The target is a T9SS type A sorting domain-containing protein from Flavobacterium.

Target sequence: MLFPNPASDDLNIEIESDIKQMVIYNEQGQQVFLGTQKKENISCLNNGVYTIKIEDEQGEIRTTKFLKK

Starting nanobody, numbered sequentially along its chain: QVQLVESGGGLVQAGGSLRLSCAASGSSLKLNQMGWYRQAPGKQRELVAAIMSSGKTTYGDFVKGRFTISRGNAKNTVYLQMNSLSVEDTAVYYCAALFRRSSSKANAYWGQGTQVTVSS

Predicted structure:
């Protein structure tokens, strides 16, 4: 689960495992942000809809969408 | 094959400065982000600074204006100017890159890391 959604400056990932990395994709499918922690500052992203792919330390992959405002 | 090569690490006294360099080689691929991440023993890897293809930058909260990421004139090169270093900045610093082309198995490319050690 991600919060807040819509997000502005910070994006928080609520999962049990620690994450290894996460990558955010824009609507064109381009990779636009690389994070390594459950809380990341995403103020550098333009407003819009994004997809985030999260890899945890056990190698499990989760994908979801969020709105950046 | 894409390779990221970091340089500029070393031993420095507290209050000192270092400049890290990273160059991505092995392709004409377009990058959406290059950045610096660091990892101290027993801690998770954390973002230090990143620069987007747009020129927008982001910094980790701990940077507090002490570090500056910039692009070099050379293609796919970034620098990290680190000023006012403290012992808490001791870590391995990794360069990382996101290329514009997406992959269903989204993996960033990472360098081997360069050690920065700040002595008191």
């Amino acid at each position: 689960m991600l919060f807040p959604n819509p997000a502005s400056d910070d994006l928080n990932i609520e999962i049990e495992s620690d994450i290894k990395q996460m990558v955010i994709y824009n609507e064109q499918g381009q990779q636009v942000f690389l994070g390594t922690q459950k809380k990341e500052n995403i103020s550098c992203l333009n407003n819009g809809v994004y997809t985030i792919k999260i890899e945890d330390e056990q190698g499990e992959i989760r994908t979801t969408k969020f709105l950046k405002k | 094959q894409v390779q990221l090569v970091e340089s500029g690490g070393g031993l420095v006294q507290a209050g000192g400065s270092l400049r890290l360099s990273c160059a991505a080689s092995g392709s004409s691929l377009k990058l959406n982000q290059m950045g610096w991440y660091r990892q101290a023993p027993g801690k998770q890897r954390e973002l230090v600074a990143a620069i987007m293809s747009s020129g927008k930058t982001t910094y980790g909260d701990f940077v507090k204006g002490r570090f500056t990421i910039s692009r070099g004139n050379a293609k796919n090169t970034v620098y990290l100017q680190m000023n006012s270093l403290s012992v808490e900045d001791t870590a391995v610093y990794y360069c990382a890159a996101l290329f514009r082309r997406s992959s269903s198995k989204a993996n960033a490319y990472w360098g081997q890391g360069t050690q920065v050690t700040v002595s008191s």

All structures and binding outcomes described here are computed predictions, not laboratory measurements.

Is the S102N variant predicted to be a stronger binder than the starting design? No, it is predicted to be weaker. In the binder's CDR3 loop, S102 rests against target Y25 and hydrogen-bonds to the backbone of target G29. Asparagine is also polar, but its larger amide may not fit where the hydroxyl does. The variant has no reliably modelled pose, so this remains an inference. The starting design stays as the current lead.

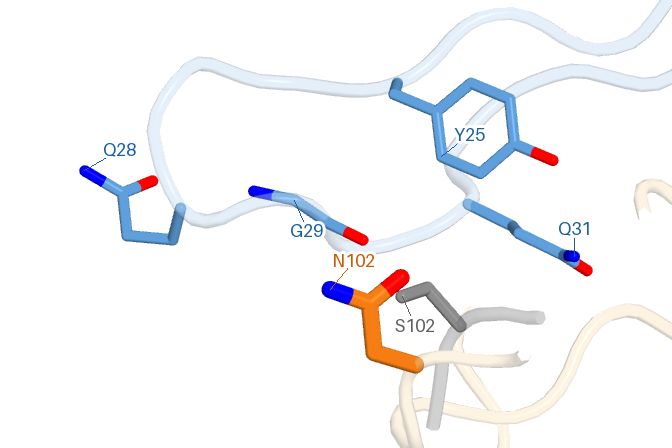
S102N near target Y25, Q28, G29 and Q31, with the old side chain in gray, the new one in orange and target residues in blue. The close-ups each come from a single predicted structure, whose polar contacts are dashed; the discussion ignores those that don't recur across predictions.

Compare the N107E variant with the current lead: which is expected to bind more tightly? The lead, by a wide margin. Binder N107, in CDR3, only grazes target Q21 and Q31, and the glutamate variant cannot be placed with confidence. Such light contacts do not explain so large a drop, though a new negative charge may be unwelcome in the vicinity of target E55.

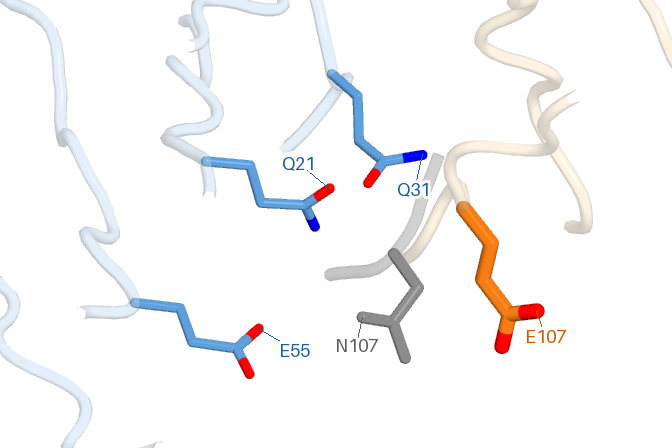
N107E, with the variant laid onto the earlier pose, beside target Q21, Q31 and E55.

Would ordering the L98Y variant get you better or worse predicted binding? Much worse, so the edit is dropped. Binder L98, in CDR3, nestles among target V23, Q31, V32, F33 and L34, a largely hydrophobic patch well suited to leucine. No dependable pose emerges with tyrosine, whose rigid ring and polar hydroxyl are probably hard to bury in the same space.

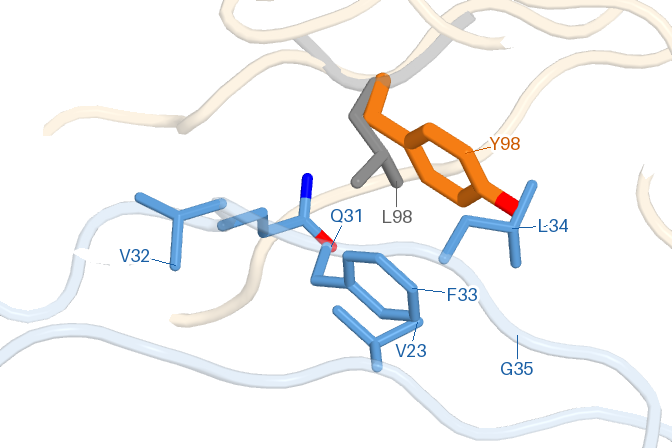
L98Y, overlaid on the earlier pose, with target V23, Q31, V32, F33, L34 and G35.

Does T58S make a stronger binder in the predictions? Yes, stronger. In CDR2, binder T58 simply leans on target C44. Serine keeps that contact, hydrogen-bonds to the backbones of target N41, S43 and C44, and adds packing and a further hydrogen bond with N41. Removing threonine's methyl group plausibly lets the hydroxyl settle closer to this stretch of backbone.

Elsewhere, binder Q33 moves its hydrogen bond from the backbone of target L34 to that of V32. Binder E46 and L47 pick up target Q37 and F33, respectively, while binder A108 leaves target L34 and binder W110 leaves target T36. The T58S variant becomes the current lead.

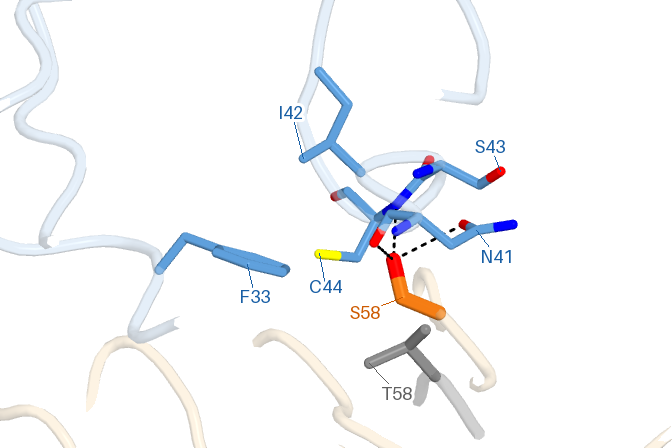
T58S with target F33, N41, I42, S43 and C44.

Which is modelled to hold the target more tightly, the M52L variant or the current lead? The lead, by far. Binder M52, in CDR2, touches both target V32 and C44, whereas leucine reaches only C44. Nearby, binder K56 and T57 lose their hydrogen bonds to the backbones of target L45 and C44, and binder Q33 switches back from target V32 to L34. A branched, nonpolar side chain here may keep CDR2 from lining up with the target's backbone.

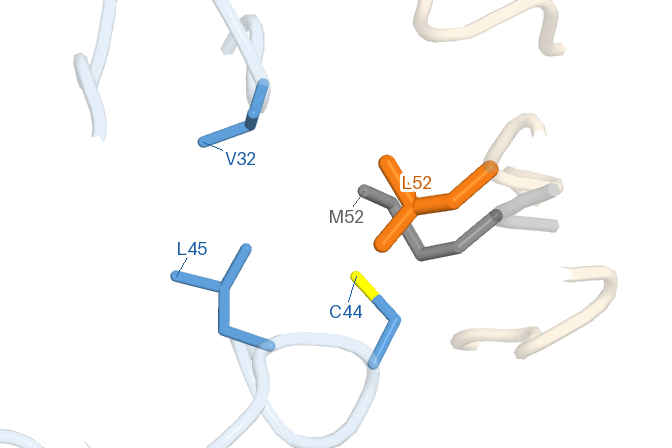
M52L with target V32, C44 and L45.

If you order T57Y+N107M, should you expect binding to improve or drop? It is predicted to drop sharply, and neither edit is kept. Binder T57, in CDR2, shares a backbone-to-backbone hydrogen bond with target C44, while binder N107 just brushes target Q31. Both replacements are larger and more hydrophobic, but without a trustworthy pose for the variant, the loss cannot be assigned to either one.

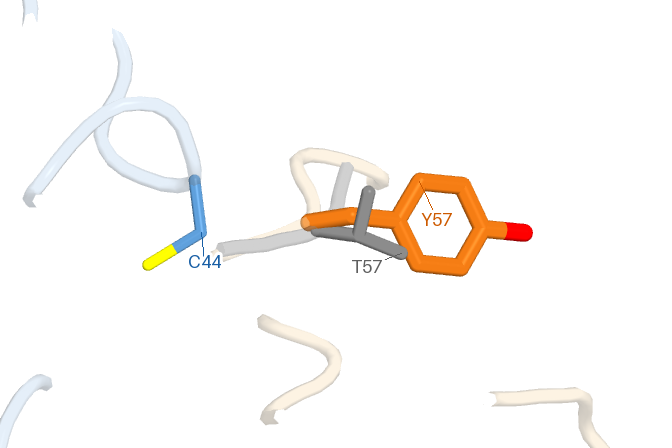
T57Y, with the variant laid onto the earlier pose, beside target C44.

Is T57S+Y59D computed to be a stronger binder? No, it is computed to be far weaker. With both edits in CDR2, binder S57 only skims target S43 and C44, losing the backbone bond that threonine makes. Binder D59 gains a hydrogen bond from its backbone to target N41, which tyrosine hardly touches. However, binder S58 loses a hydrogen bond to that same N41, and binder Q33 loses its bond to target V32. The pair seems to disturb more than it adds, and the lead stands.

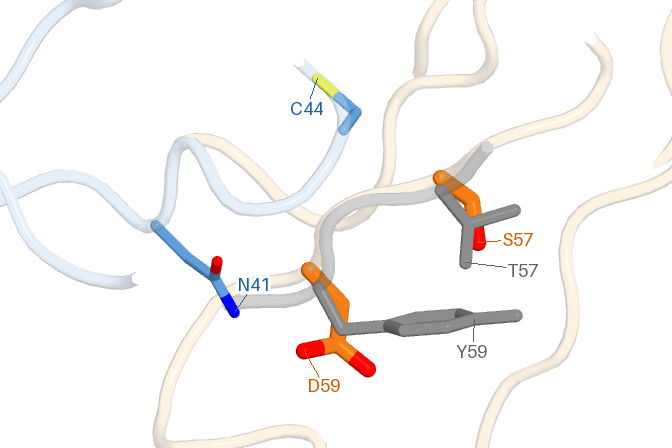
T57S+Y59D with target N41 and C44.

Set the S58Y variant beside the current lead: which has the tighter predicted binding? The lead, and the gap is large. Binder S58 sits close against target N41, S43 and C44, bonding to their backbones. Tyrosine also carries a hydroxyl, but at the far end of a bulky ring. The variant's pose is uncertain, and a likely reading is that this site needs a small side chain with its hydroxyl near the main chain.

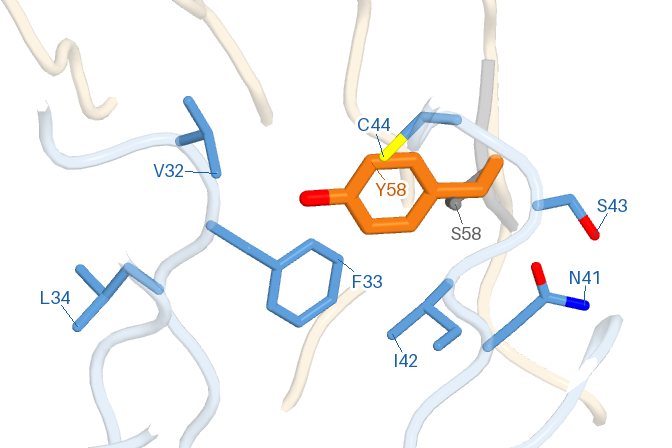
S58Y, overlaid on the earlier pose, with target V32, F33, L34, N41, I42, S43 and C44.

Suppose you are considering Q33F: is it predicted to bind better or worse than the current lead? Better. Binder Q33, in CDR1, offers a hydrogen bond to the backbone of target V32. Phenylalanine gives that up and lies across target V32, F33 and L34, while binder A108 regains contact with target L34. Covering this hydrophobic strand with a ring appears to be worth more than the polar bond. Q33F joins T58S in the current lead.

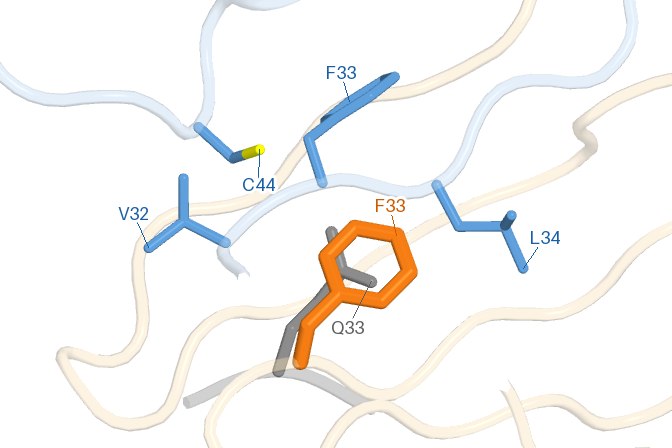
Q33F with target V32, F33, L34 and C44.

Is the R101T variant expected to bind more strongly? No, its predicted binding is about the same. Binder R101, in CDR3, has only a glancing contact with target Q31, and threonine makes no consistent contact. Binder S102 also slips off target Q31 at no evident cost. The long, charged side chain seems to contribute little, and the lead keeps R101.

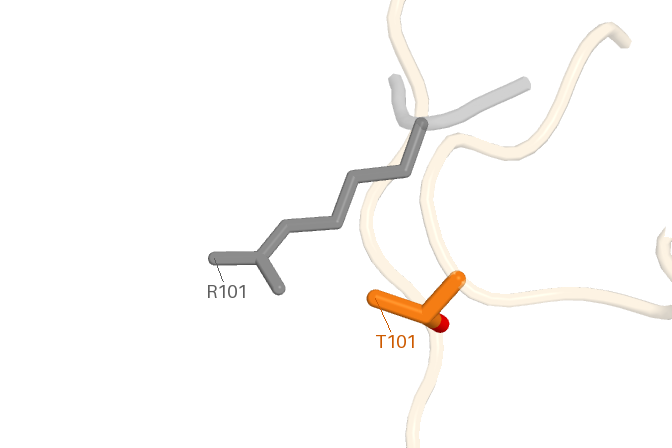
R101T, with the old binder laid onto the new pose and no target residue close enough to draw.

Between F33L+F99I and the current lead, which is computed to bind more tightly? The lead, by a long way. Leucine at binder position 33 keeps target F33 but no longer covers V32 and L34. Binder position 99, in CDR3, only grazes target Q31 with either side chain.

Binder L47 and M52 also lose their packing on target F33 and C44, respectively, and binder K56 shifts a hydrogen bond from the backbone of target L45 to C44. New contacts from binder N32 to target Q31 and binder R45 to target T36 do not make up the difference. Reduced coverage of the strand is a plausible cause, but this round does not separate the edits.

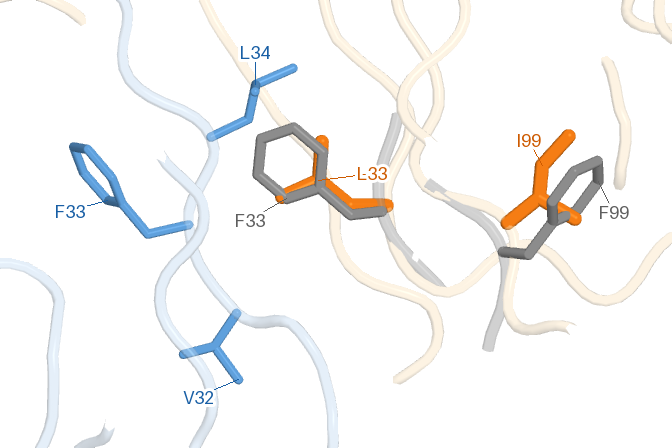
F33L+F99I, with the old binder laid onto the new pose, beside target V32, F33 and L34.

Would choosing T57Q give you better or worse predicted binding? Neither; it is about the same. Binder position 57 bonds to target C44 through backbone atoms, and glutamine preserves that bond, which may be why it is tolerated. Binder R100 gains contact with target Q30, and binder W110 with target T36, without a clear benefit. The lead keeps T57.

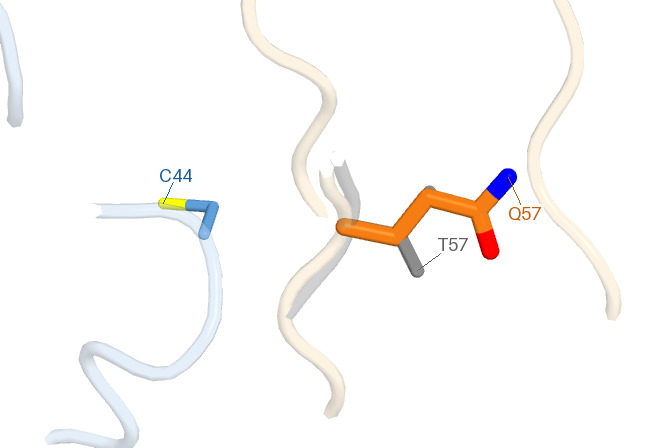
T57Q with target C44.

Is M52N+A108P modelled as a stronger binder? Yes, stronger. At binder position 52, asparagine trades methionine's packing on target V32 and C44 for a hydrogen bond to the C44 backbone. In CDR3, binder P108 rests on target L34 as alanine does, and its ring may stiffen the loop. Binder N107 now packs against and hydrogen-bonds to target Q31, which binder S102 leaves, and binder W110 gains target T36. Either edit or both could be responsible, and both enter the current lead.

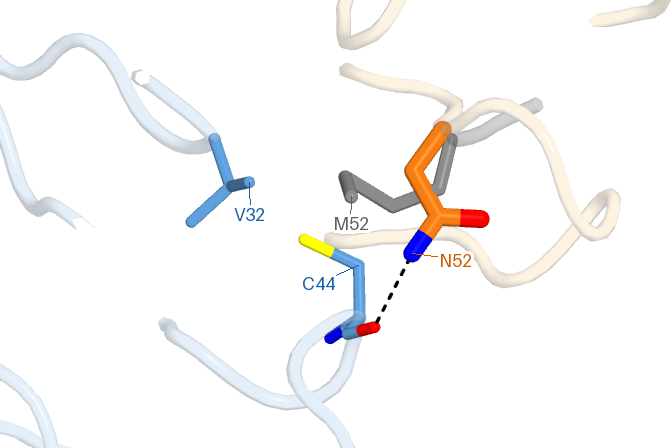
M52N with target V32 and C44.

Compare K56Q+A96M with the current lead: which is predicted to bind more tightly? The lead does, by a large margin. Binder K56, in CDR2, lies against target C44 and hydrogen-bonds to target N46, while binder A96, at the base of CDR3, scarcely reaches target L34. Glutamine may lack lysine's reach, or methionine may crowd the interface. With no reliable pose for the variant, the cause stays open.

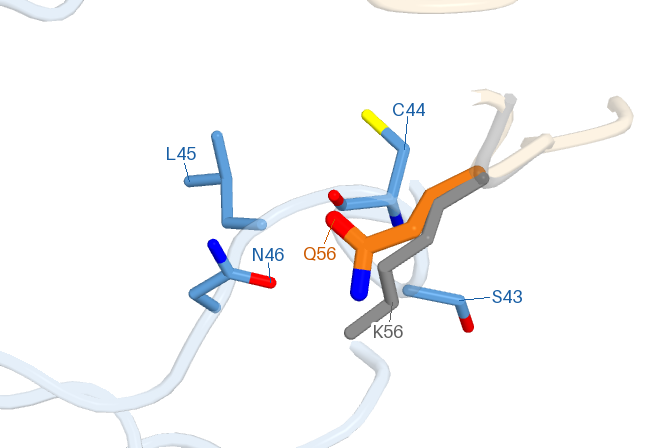
K56Q, overlaid on the earlier pose, with target S43, C44, L45 and N46.

If you pick the S58R variant, does expected binding rise or fall? It falls steeply in the prediction, so serine stays. Arginine at binder position 58 rests on target F33 and gives up serine's hydrogen bonds to target N41, S43 and C44. Binder N52 and T57 also lose their bonds to target C44, and binder F33 loses target V32. The long side chain probably pries CDR2 away, and new contacts with target Q21, V23 and T36 do not compensate.

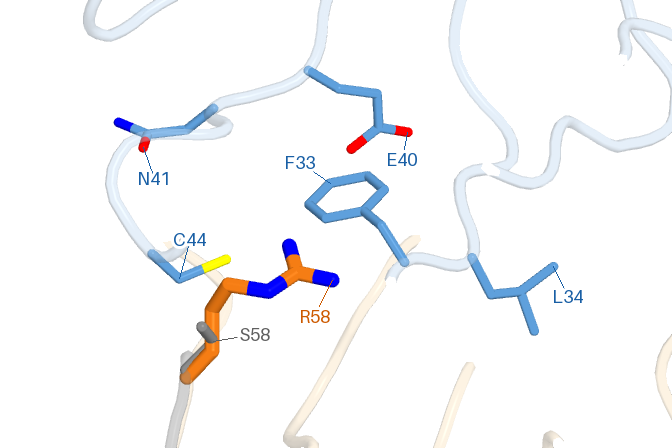
S58R, with the old binder laid onto the new pose, beside target F33, L34, E40, N41 and C44.

Is N32Y+F33L predicted to be a stronger binder? No, it comes out weaker, and the lead is unchanged. In CDR1, binder N32 hydrogen-bonds to the backbone of target Q31, whereas tyrosine packs against target Q30 and V32. Binder L33 again touches target F33 alone, and binder W110 loses target T36. Both rounds containing F33L fare worse, which suggests that the ring matters, although neither tests that edit by itself.

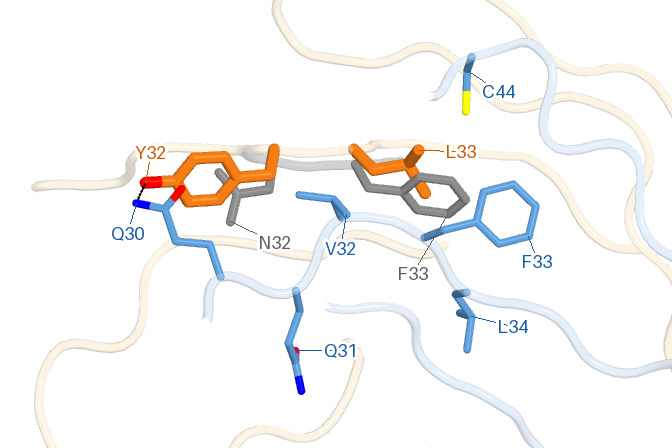
N32Y+F33L with target Q30, Q31, V32, F33, L34 and C44.

The best design overall carries Q33F+M52N+T58S+A108P. It is predicted to bind far better than the starting nanobody, and its interface is modelled with confidence.

Final sequence: QVQLVESGGGLVQAGGSLRLSCAASGSSLKLNFMGWYRQAPGKQRELVAAINSSGKTSYGDFVKGRFTISRGNAKNTVYLQMNSLSVEDTAVYYCAALFRRSSSKANPYWGQGTQVTVSS

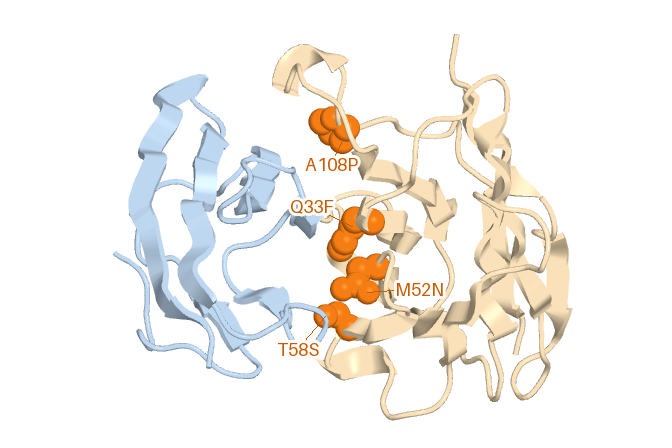
The whole final complex, with the target in pale blue, the binder in pale orange and the side chains that differ from the start as orange spheres.

The predictions favor a binder that covers the target's hydrophobic V32, F33 and L34 strand, with an aromatic ring at binder position 33 and leucine at 98. Binder P108 and the framework residues Y37, L47 and W110 complete that cover, while binder N32 and N107 hydrogen-bond to target Q31 at its edge.

Along target N41 to N46, they favor close polar contact from the binder's CDR2: a small serine at 58, an intact backbone bond from threonine or glutamine at 57, and K56 reaching target N46. Asparagine at binder position 52 fits this pattern, though it is tested only alongside P108.

On the binder, the predictions argue against bulky side chains at 58, tyrosine at 98, leucine at 52, glutamate at 107 and asparagine at 102, and more generally against edits that loosen CDR2's hydrogen bonds to the backbone around target C44.